Reading a Charged and Greasy Patch: Seventeen Residues on a HEAT Repeat Protein(The title line above is a slip, so please discard it. The document starts here.)

# Acid Beside Grease: Study Questions on a Binder for a HEAT Repeat Protein

How does a small protein hold a surface that is acidic and greasy at once? The target here, a HEAT repeat protein from Micromonosporaceae, sets carboxylates beside aromatic rings, prolines and a leucine. A binder has to answer the charge without giving up contact with the rings. Both the structures and the binding effects described below are computed by a model, not measured, so whether any of these designs binds is unknown.

Target sequence: MPRPDPPPSALAAATSPDWATRAQAAQQLAPWADRDDIAAILSELVLDTGDTFVTESACVALLERGDVHGIRLIARAIVKLDYLVARVAANAEYPVYSSHIDHIYEAVSRHLLPNGPVHEVLNTCNTLSQDPDTDTAAGAAELLQWVRPWA

Starting binder, 90 residues: MRFASRRTRERYFLARFRFYLRRILKMKTPTAALEYANYAIRRFAERVDDDDDDDDDDDDDDGDDDDDYFRRLYRRFAALLLRVARALLR

Modelled complex:
Amino acid sequence: MPRPDPPPSALAAATSPDWATRAQAAQQLAPWADRDDIAAILSELVLDTGDTFVTESACVALLERGDVHGIRLIARAIVKLDYLVARVAANAEYPVYSSHIDHIYEAVSRHLLPNGPVHEVLNTCNTLSQDPDTDTAAGAAELLQWVRPWA
Amino acid sequence: MRFASRRTRERYFLARFRFYLRRILKMKTPTAALEYANYAIRRFAERVDDDDDDDDDDDDDDGDDDDDYFRRLYRRFAALLLRVARALLR
């Protein structure tokens, strides 16, 4: 049986001007993070320019999936943020990204503390660190550094 | 954030210090490193205050000693973050 499509209301909520509505959209859409079209929407919510509460909420929802699809998107977002922060340092045009990585780190830390799935996340990051996509591999290597002290 | 034990709280703070230090060392310019160090110090202060603000104060004197310990830990970490960032300004 085919899986139901994501709710149309969740898709609309992902671009709402209201940050709480966008955070809820991330929660509602995370179960479809394995679909390329939904993964793209979720990636934008992790990089939300309006409010890092959306960033943190999206990361929590992606981690709560308990699989590689959520962790892959977080890994890729870390690399994207490094590019965006470097551009802000060069241009002062993207100051909105200065704290996103800290909120991603907090979401990961809260997911693992005190009795979270450290070994599962570590194993997933190890696998992804050898992914043929270089952004996925680089982001997973960074996540390994974050997760390893909890092992 | 609530912690189940002093040891878990300590592990969290040390991991977060390592995270901030690694971020400072990756900054492309010394000015960016100093700005991030100041940001990280503010975030550390918020973590110390959040952990201390609520009703986890028992009637037990040991709770007050833990708060003093983590405030001292914060001060050491803040000083080290600034020292590293200032060394990059040369």
């Amino acid at each position: 049986m085919p899986r139901p499509d994501p709710p149309p209301s969740a898709l609309a909520a992902a671009t709402s001007p209201d940050w709480a509505t966008r955070a809820q959209a991330a929660q509602q859409l995370a179960p479809w993070a394995d679909r390329d079209d939904i993964a793209a929407i979720l990636s934008e919510l992790v990089l939300d320019t309006g409010d890092t509460f959306v960033t943190e909420s999206a990361c929590v929802a992606l981690l709560e999936r308990g699989d590689v699809h959520g962790i892959r998107l977080i890994a890729r977002a870390i690399v994207k943020l490094d590019y965006l922060v470097a551009r802000v340092a060069a241009n002062a045009e993207y100051p909105v990204y200065s704290s996103h990585i800290d909120h991603i780190y907090e979401a990961v830390s809260r997911h693992l503390l005190p009795n979270g799935p450290v070994h599962e996340v570590l194993n997933t990051c190890n696998t992804l660190s050898q992914d043929p996509d270089t952004d996925t591999a680089a982001g997973a290597a960074e996540l390994l550094q974050w997760v390893r002290p909890w092992a | 954030m609530r912690f189940a034990s002093r040891r878990t709280r300590e592990r969290y703070f040390l991991a977060r210090f390592r995270f901030y230090l690694r971020r400072i060392l990756k900054m492309k310019t010394p000015t960016a490193a100093l700005e991030y160090a100041n940001y990280a110090i503010r975030r550390f202060a918020e973590r110390v205050d959040d952990d201390d603000d609520d009703d986890d104060d028992d009637d037990d004197d040991d709770g007050d000693d833990d708060d003093d310990y983590f405030r001292r830990l914060y001060r050491r970490f803040a000083a080290l973050l600034l020292r590293v960032a200032r060394a990059l300004l040369r």

On the target, D82, D102, E106 and E142 supply the negative charge, while Y105, L113, W146, P149 and W150 supply much of the greasy surface. The binder's helix 1 lies across both, and its helix 2 reaches D102 and the loop around P95. Each step below starts from the running best, and its substitutions are carried forward only if the predicted result is better.

Step 1. What happens with R11E/A15V/F19T/K26R, all on helix 1? In the starting design, the R11 side chain hydrogen-bonds to the backbone of the target's P149 and packs on W150. A15 also touches W150, and its backbone bonds to Y105. F19 packs against I101, D102, Y105 and W146, and K26 forms salt bridges with D82 and E142.
Prediction: the modelled interface deteriorates greatly, and the starting design stays the running best. The model settles on no reliable pose, so there are no new contacts to read. Losing the aromatic ring at position 19 may contribute, but the four substitutions cannot be separated.

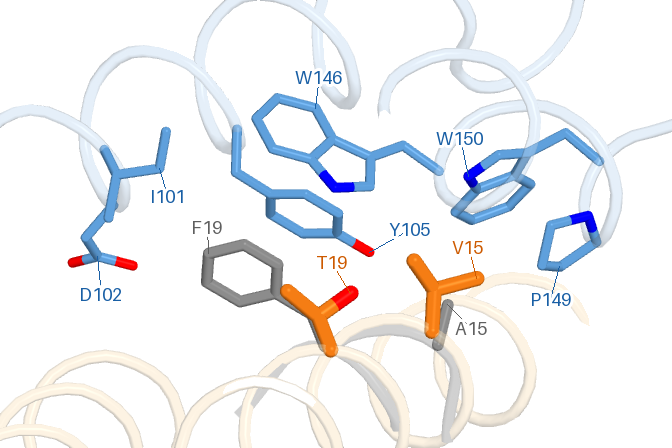
Close-up of F19T and A15V, the variant laid onto the earlier design's pose, with old side chains gray, new ones orange and the target's I101, D102, Y105, W146, P149 and W150 blue. Dashes in these pictures mark polar contacts in a single prediction; the discussion ignores those that don't recur across predictions.

Step 2. What does R11K/A15L/Y36L do? The R11 and A15 contacts are those just described, and Y36, on helix 2, comes only marginally near the target's S98.
Prediction: the predicted effect is positive, and all three substitutions enter the running best. The K11 side chain hydrogen-bonds to the backbone of both P149 and W150 and still packs on W150. L15 keeps its backbone bond to Y105 and now packs on P149 as well as W150, while L36 has no steady target contact. R16 gains a bond to the backbone of D102, though K26 loses its salt bridge with D82. The larger nonpolar side chain at 15 probably suits the greasy surface, but its share of the gain is not isolated.

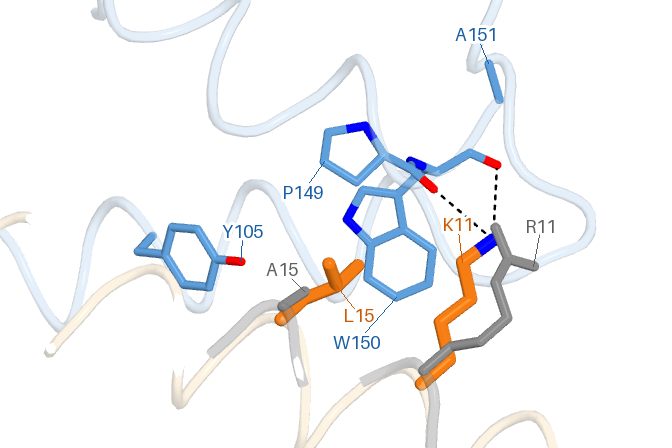
Close-up of R11K and A15L with the target's Y105, P149, W150 and A151.

Step 3. How does the running best respond to M1V/L15N/R16Q/R22M? M1, in the N-terminal loop, packs on the target's R110 and L113, and L15 sits on P149 and W150. R16 pairs with D102 and E106 and packs on Y105. R22 pairs with E142 and packs on Q145.
Prediction: this variant scores far below the running best, which is unchanged. No dependable pose emerges, so the new side chains cannot be assigned contacts. Two positive charges facing acids are gone, a plausible cause, although the other two substitutions may matter too.

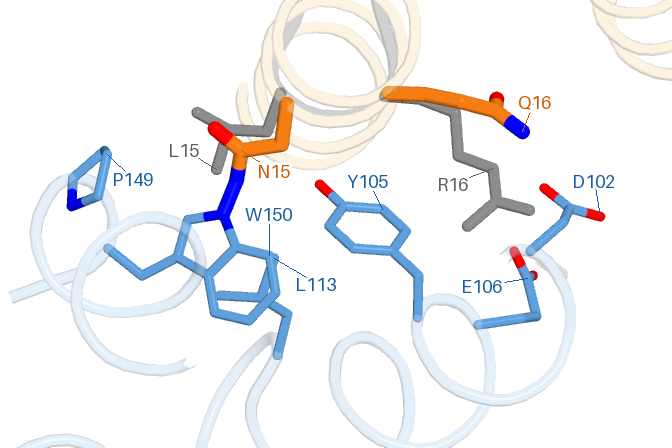
Close-up of L15N and R16Q with the target's D102, Y105, E106, L113, P149 and W150.

Step 4. What if only Y12L is made? On helix 1, Y12 hydrogen-bonds to the target's E106 and packs on S109.
Prediction: the predicted effect is strongly negative, and Y12 stays. L12 packs on W150 instead. Nearby, R16 loses its salt bridge with D102, its bond to that residue's backbone and its packing on Y105, while R47 gains packing on E106. Leucine cannot hydrogen-bond through its side chain, which probably explains part of the drop. Because this is a single substitution, the loss belongs to it.

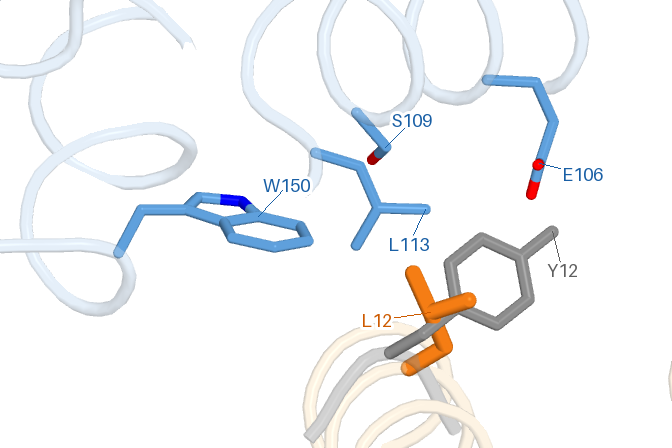
Close-up of Y12L with the target's E106, S109, L113 and W150.

Step 5. What does T8Q alone change? T8, near the start of helix 1, packs on the target's L113.
Prediction: the modelled interface improves, and Q8 joins the running best. Its side chain packs on L113, P114 and W150 and hydrogen-bonds to the backbone of P114. M1, K11 and Y12 gain packing on S109, P149 and L113 respectively. In exchange, K11 loses its bond to the backbone of W150, R18 its bond to the backbone of Q145, and L15 its backbone bond to Y105. The likely advantage is that glutamine is longer than threonine and still polar.

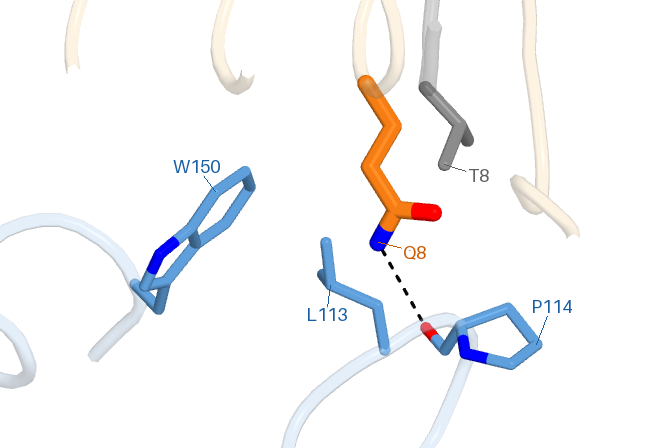
Close-up of T8Q with the target's L113, P114 and W150.

Step 6. What follows from L15V/R22V/R43L/R47N? L15 packs on the target's P149 and W150. R22 pairs with E142, and on helix 2, R43 pairs with D102 and R47 with E106.
Prediction: the variant falls far below the running best, and none of it is kept. V15 still packs on P149 and W150, but V22 and N47 have no steady contact, and L43 packs on E106. The whole pose shifts: M1 lets go of S109 and R110, and Q8 of L113, while K11 and R16 pick up new contacts. Removing three positive charges opposite acids is the likeliest reason, though no single one can be blamed.

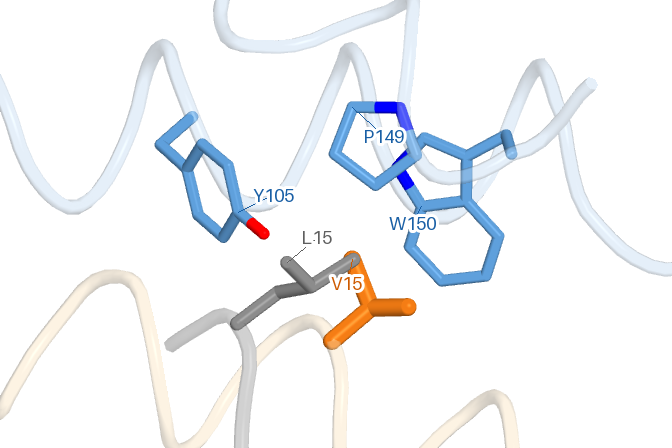
Close-up of L15V with the target's Y105, P149 and W150.

Step 7. Does E35Q on its own matter? E35, on helix 2, makes only marginal contact with the target's P95.
Prediction: the predicted effect is about neutral, and the running best keeps E35. Q35 packs on Y94. The contacts do not show why this addition fails to move the score.

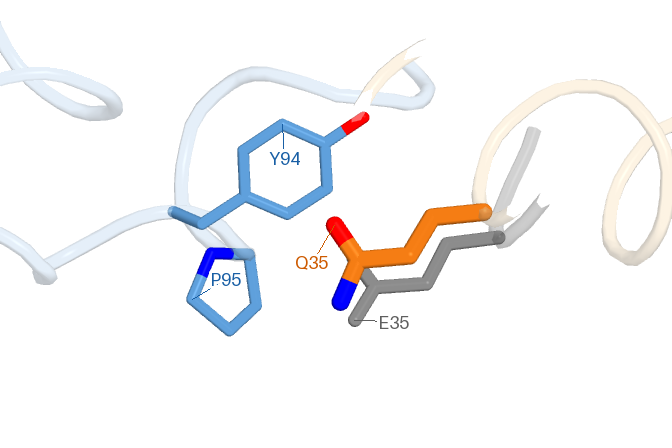
Close-up of E35Q with the target's Y94 and P95.

Step 8. What does R2K/R16K/E35Q/D68E do? R2, in the N-terminal loop, is marginally near the target's L113 and P114. R16 pairs with D102 and E106, bonds to the backbone of D102, and packs on Y105 and E106. E35 is marginal at P95, and D68, on helix 3, has no steady contact.
Prediction: the variant scores above the running best and replaces it. K16 keeps both salt bridges and the packing on Y105, but not the bond to the backbone of D102. The Q35 side chain now hydrogen-bonds to the backbone of A92 and E93 and packs on E93 and P95, and Y39 gains packing on P95. K2 and E68 are placed as their predecessors were. Since E35Q alone is neutral, the gain probably needs one or more of its partners, but which one is unresolved.

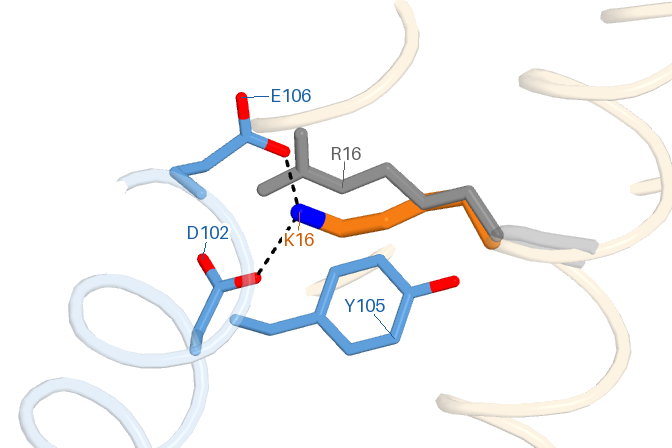
Close-up of R16K with the target's D102, Y105 and E106.

Step 9. How much does one hydroxyl count in Y39F? On helix 2, Y39 packs on the target's Y94, P95, S99 and D102 and hydrogen-bonds to D102.
Prediction: the predicted effect is negative, and Y39 remains. F39 still packs on S99 and D102 but loses the hydrogen bond and its contact with Y94 and P95. Q35 also loses its bond to the backbone of A92. Phenylalanine keeps the ring but lacks the hydroxyl, so the missing polar contact with D102 is a likely cause.

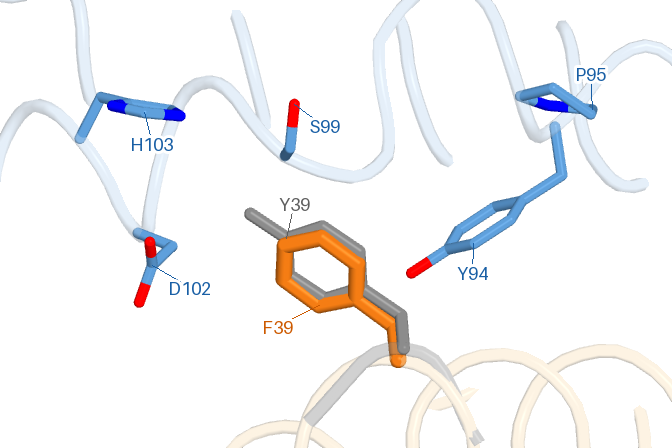
Close-up of Y39F with the target's Y94, P95, S99, D102 and H103.

Step 10. What becomes of the interface with Q8M/Y12I/A32N/L36F? Q8 packs on the target's L113, P114 and W150 and bonds to the backbone of P114. Y12 bonds to E106 and packs on S109, L113 and W150. A32 is marginal at A90, and L36 packs on P95.
Prediction: the modelled interface deteriorates, so the running best stands. M8 keeps only W150, I12 keeps L113 and W150, N32 is marginal near V85 and A89, and F36 moves to I101. M1 and F3 lose packing, while R18, R22 and K26 gain contacts near Q145 and E142. The loss of hydrogen bonding at 8 and 12 is a reasonable explanation, but the substitutions come as a group.

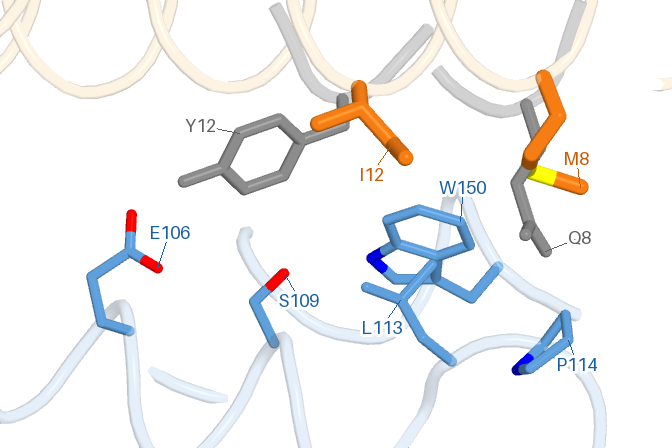
Close-up of Y12I and Q8M with the target's E106, S109, L113, P114 and W150.

Step 11. What if R22M is the only substitution? R22, on helix 1, forms a salt bridge with the target's E142.
Prediction: the variant drops far below the running best, and R22 is retained. M22 packs on Q145. Y12, L15 and R18 gain contacts, but M1 loses S109, F3 loses L113, and Q8 loses its bond to the backbone of P114. Methionine has no charge to offer E142, which likely accounts for much of this.

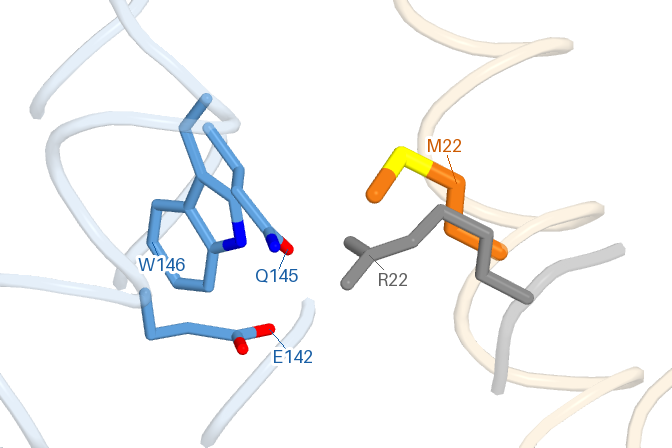
Close-up of R22M with the target's E142, Q145 and W146.

Step 12. How does M1P/T31D/A32L fare? M1 packs on the target's S109, R110 and L113. T31, on helix 2, packs on A90, and its neighbour A32 is marginal there.
Prediction: the predicted effect is negative, and the running best is unchanged. P1 keeps all three contacts, D31 has no steady one, and L32 packs on A89 and Y94. M27 loses V85, Q35 its bond to the backbone of A92, and Y39 its contact with Y94. The extra nonpolar contact from L32 evidently does not compensate, but the contacts do not single out a culprit.

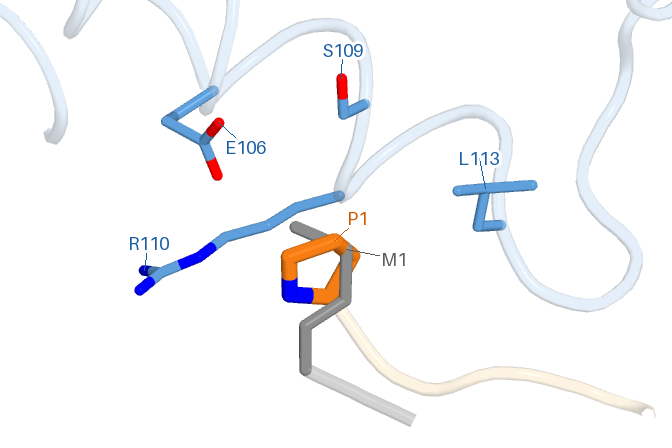
Close-up of M1P with the target's E106, S109, R110 and L113.

Step 13. And M1P/R22M/A32L? The old contacts are M1 on the target's S109, R110 and L113, R22 paired with E142, and A32 marginal at A90.
Prediction: the modelled interface deteriorates greatly, and nothing is carried forward. P1 is now only marginal at L113, M22 has no steady contact, and L32 packs on A89. K11, R18 and K26 gain polar contacts, while Q8 loses W150, M27 loses V85, and Q35 loses its bond to the backbone of A92. Losing the charge at 22 is a likely contributor, since R22M alone also brings a large drop.

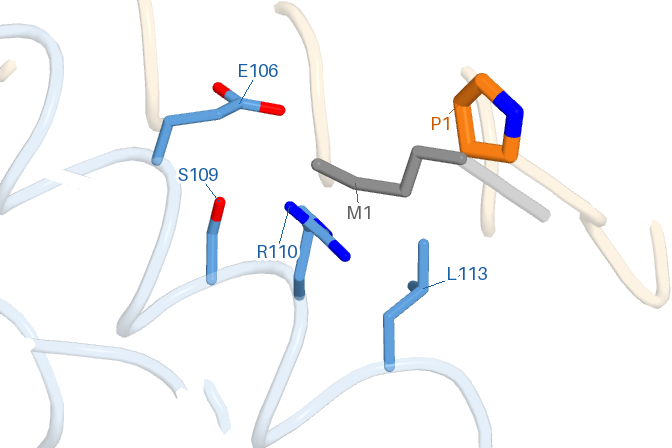
Close-up of M1P with the target's E106, S109, R110 and L113.

Step 14. What does K11L/K16Y/R22K/Q35M do? K11 bonds to the backbone of the target's P149 and packs on P149 and W150. K16 pairs with D102 and E106 and packs on Y105. R22 pairs with E142, and Q35 bonds to the backbone of A92 and E93 and packs on E93 and P95.
Prediction: the variant scores below the running best, which holds. L11 keeps only W150. Y16 hydrogen-bonds to D102 and packs on Y105, K22 bonds to Q145 rather than pairing with E142, and M35 packs on Y94. K26, M27 and Y39 each lose a contact as well. Lost polar and charged contacts probably outweigh the packing that remains, with no way to divide the blame.

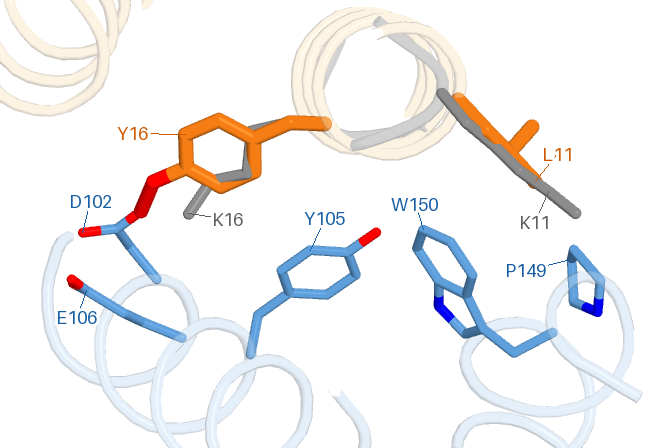
Close-up of K16Y and K11L with the target's D102, Y105, E106, P149 and W150.

Step 15. What about M1F/F3P/A4L/Q35G? In the N-terminal loop, M1 packs on the target's S109, R110 and L113, F3 packs on L113, and A4 is marginal near P114 and N115. Q35 has the contacts given in step 14.
Prediction: the predicted effect is negative, and the running best is kept. F1 and P3 have no steady contact, L4 packs on L113, and G35 is only marginal at P95. Q8 loses L113 and W150, while R22, K26 and A32 gain contacts. Glycine has no side chain to replace glutamine's hydrogen bonds, a probable factor alongside the altered loop.

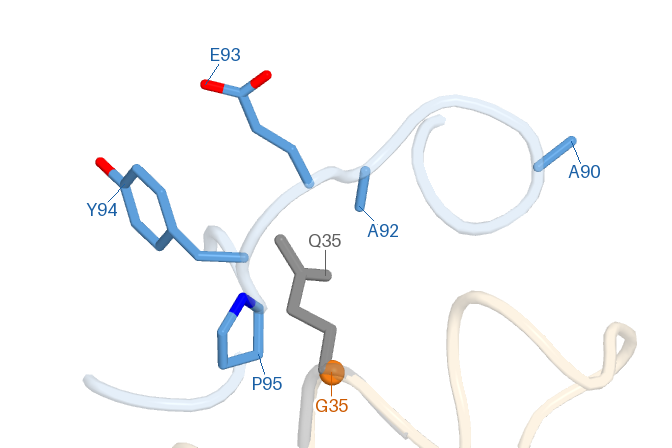
Close-up of Q35G with the target's A90, A92, E93, Y94 and P95.

Step 16. What is the effect of K16F/L25R/D52I/D65P? K16 pairs with the target's D102 and E106 and packs on Y105. L25 on helix 1, D52 on helix 2 and D65 on helix 3 have no steady target contact.
Prediction: the variant lands far below the running best, which does not change. F16 packs on Y105 and E106, and the other three still touch nothing steadily. Y39 loses Y94 and P95, and Q35 its bond to the backbone of A92. An aromatic ring cannot replace the positive charge at 16, a likely part of the loss, but effects of the other three on the binder itself cannot be excluded.

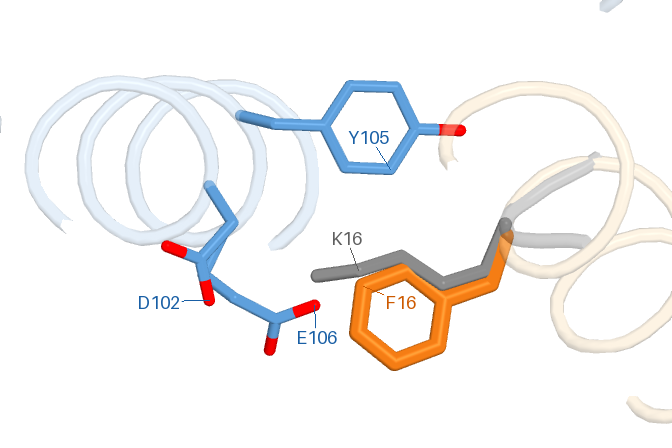
Close-up of K16F with the target's D102, Y105 and E106.

Step 17. What does K2R/K16E/K28T/Y39F do? K2 is marginal near the target's L113 and P114, and K28, in the loop after helix 1, is marginal near A86. K16 pairs with D102 and E106 and packs on Y105, while Y39 packs on Y94, P95, S99 and D102 and bonds to D102.
Prediction: the predicted effect is strongly negative, and the running best stays in place. The model finds no trustworthy pose, so no new contacts can be described. K16E sets a negative charge where the target is already negative, so repulsion is a likely contributor, though not an isolated one.

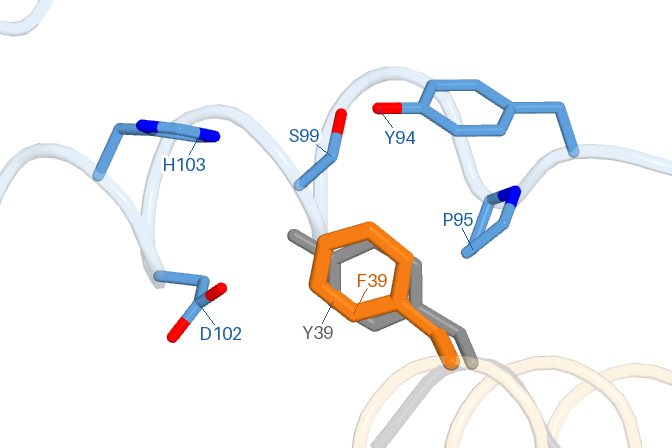
Close-up of Y39F, the variant laid onto the earlier design's pose, with the target's Y94, P95, S99, D102 and H103.

The best design overall is the one reached in step 8. It carries R2K/T8Q/R11K/A15L/R16K/E35Q/Y36L/D68E and scores far above the starting design by prediction.

Final binder: MKFASRRQREKYFLLKFRFYLRRILKMKTPTAALQLANYAIRRFAERVDDDDDDDDDDDDDDGDDDDEYFRRLYRRFAALLLRVARALLR

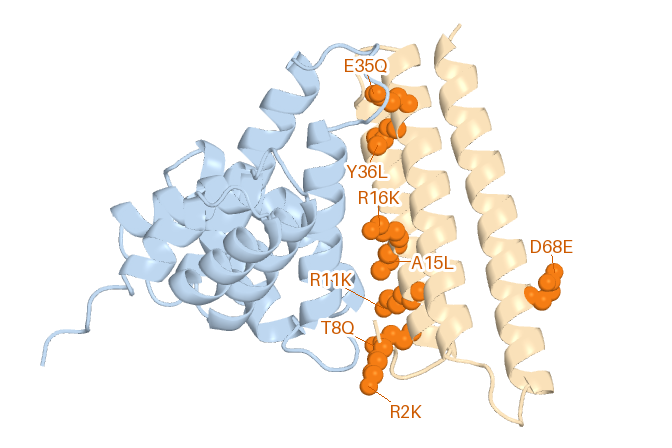
The whole final complex, with the target pale blue, the binder pale orange and the side chains that differ from the start shown as orange spheres.

What does this target want from a binder? The predictions favor a helix 1 that answers acid with positive charge and grease with nonpolar bulk. The clearest lessons come from single substitutions. Position 22 favors arginine, facing E142, over methionine. Position 12 favors tyrosine, which reaches E106 and the nearby greasy surface, over leucine. Position 39, on helix 2, favors tyrosine over phenylalanine beside D102, and position 8 favors glutamine over threonine near L113 and P114.

Other lessons are less certain because substitutions came together. Position 16 appears to need a positive charge for D102 and E106: lysine belongs to an improved variant, whereas glutamine, tyrosine, phenylalanine and glutamate appear only in worse ones. Lysine at 11 and leucine at 15 fit the P149 and W150 surface, and phenylalanine at 19 fits the ground between I101 and W146. Glutamine at 35 is neutral alone but sits well in the best design, where it meets the loop at A92 and E93. What the predictions advise against is trading charged or hydrogen-bonding side chains for purely greasy ones opposite the acids, and placing negative charge there. New packing alone seldom makes up for those losses.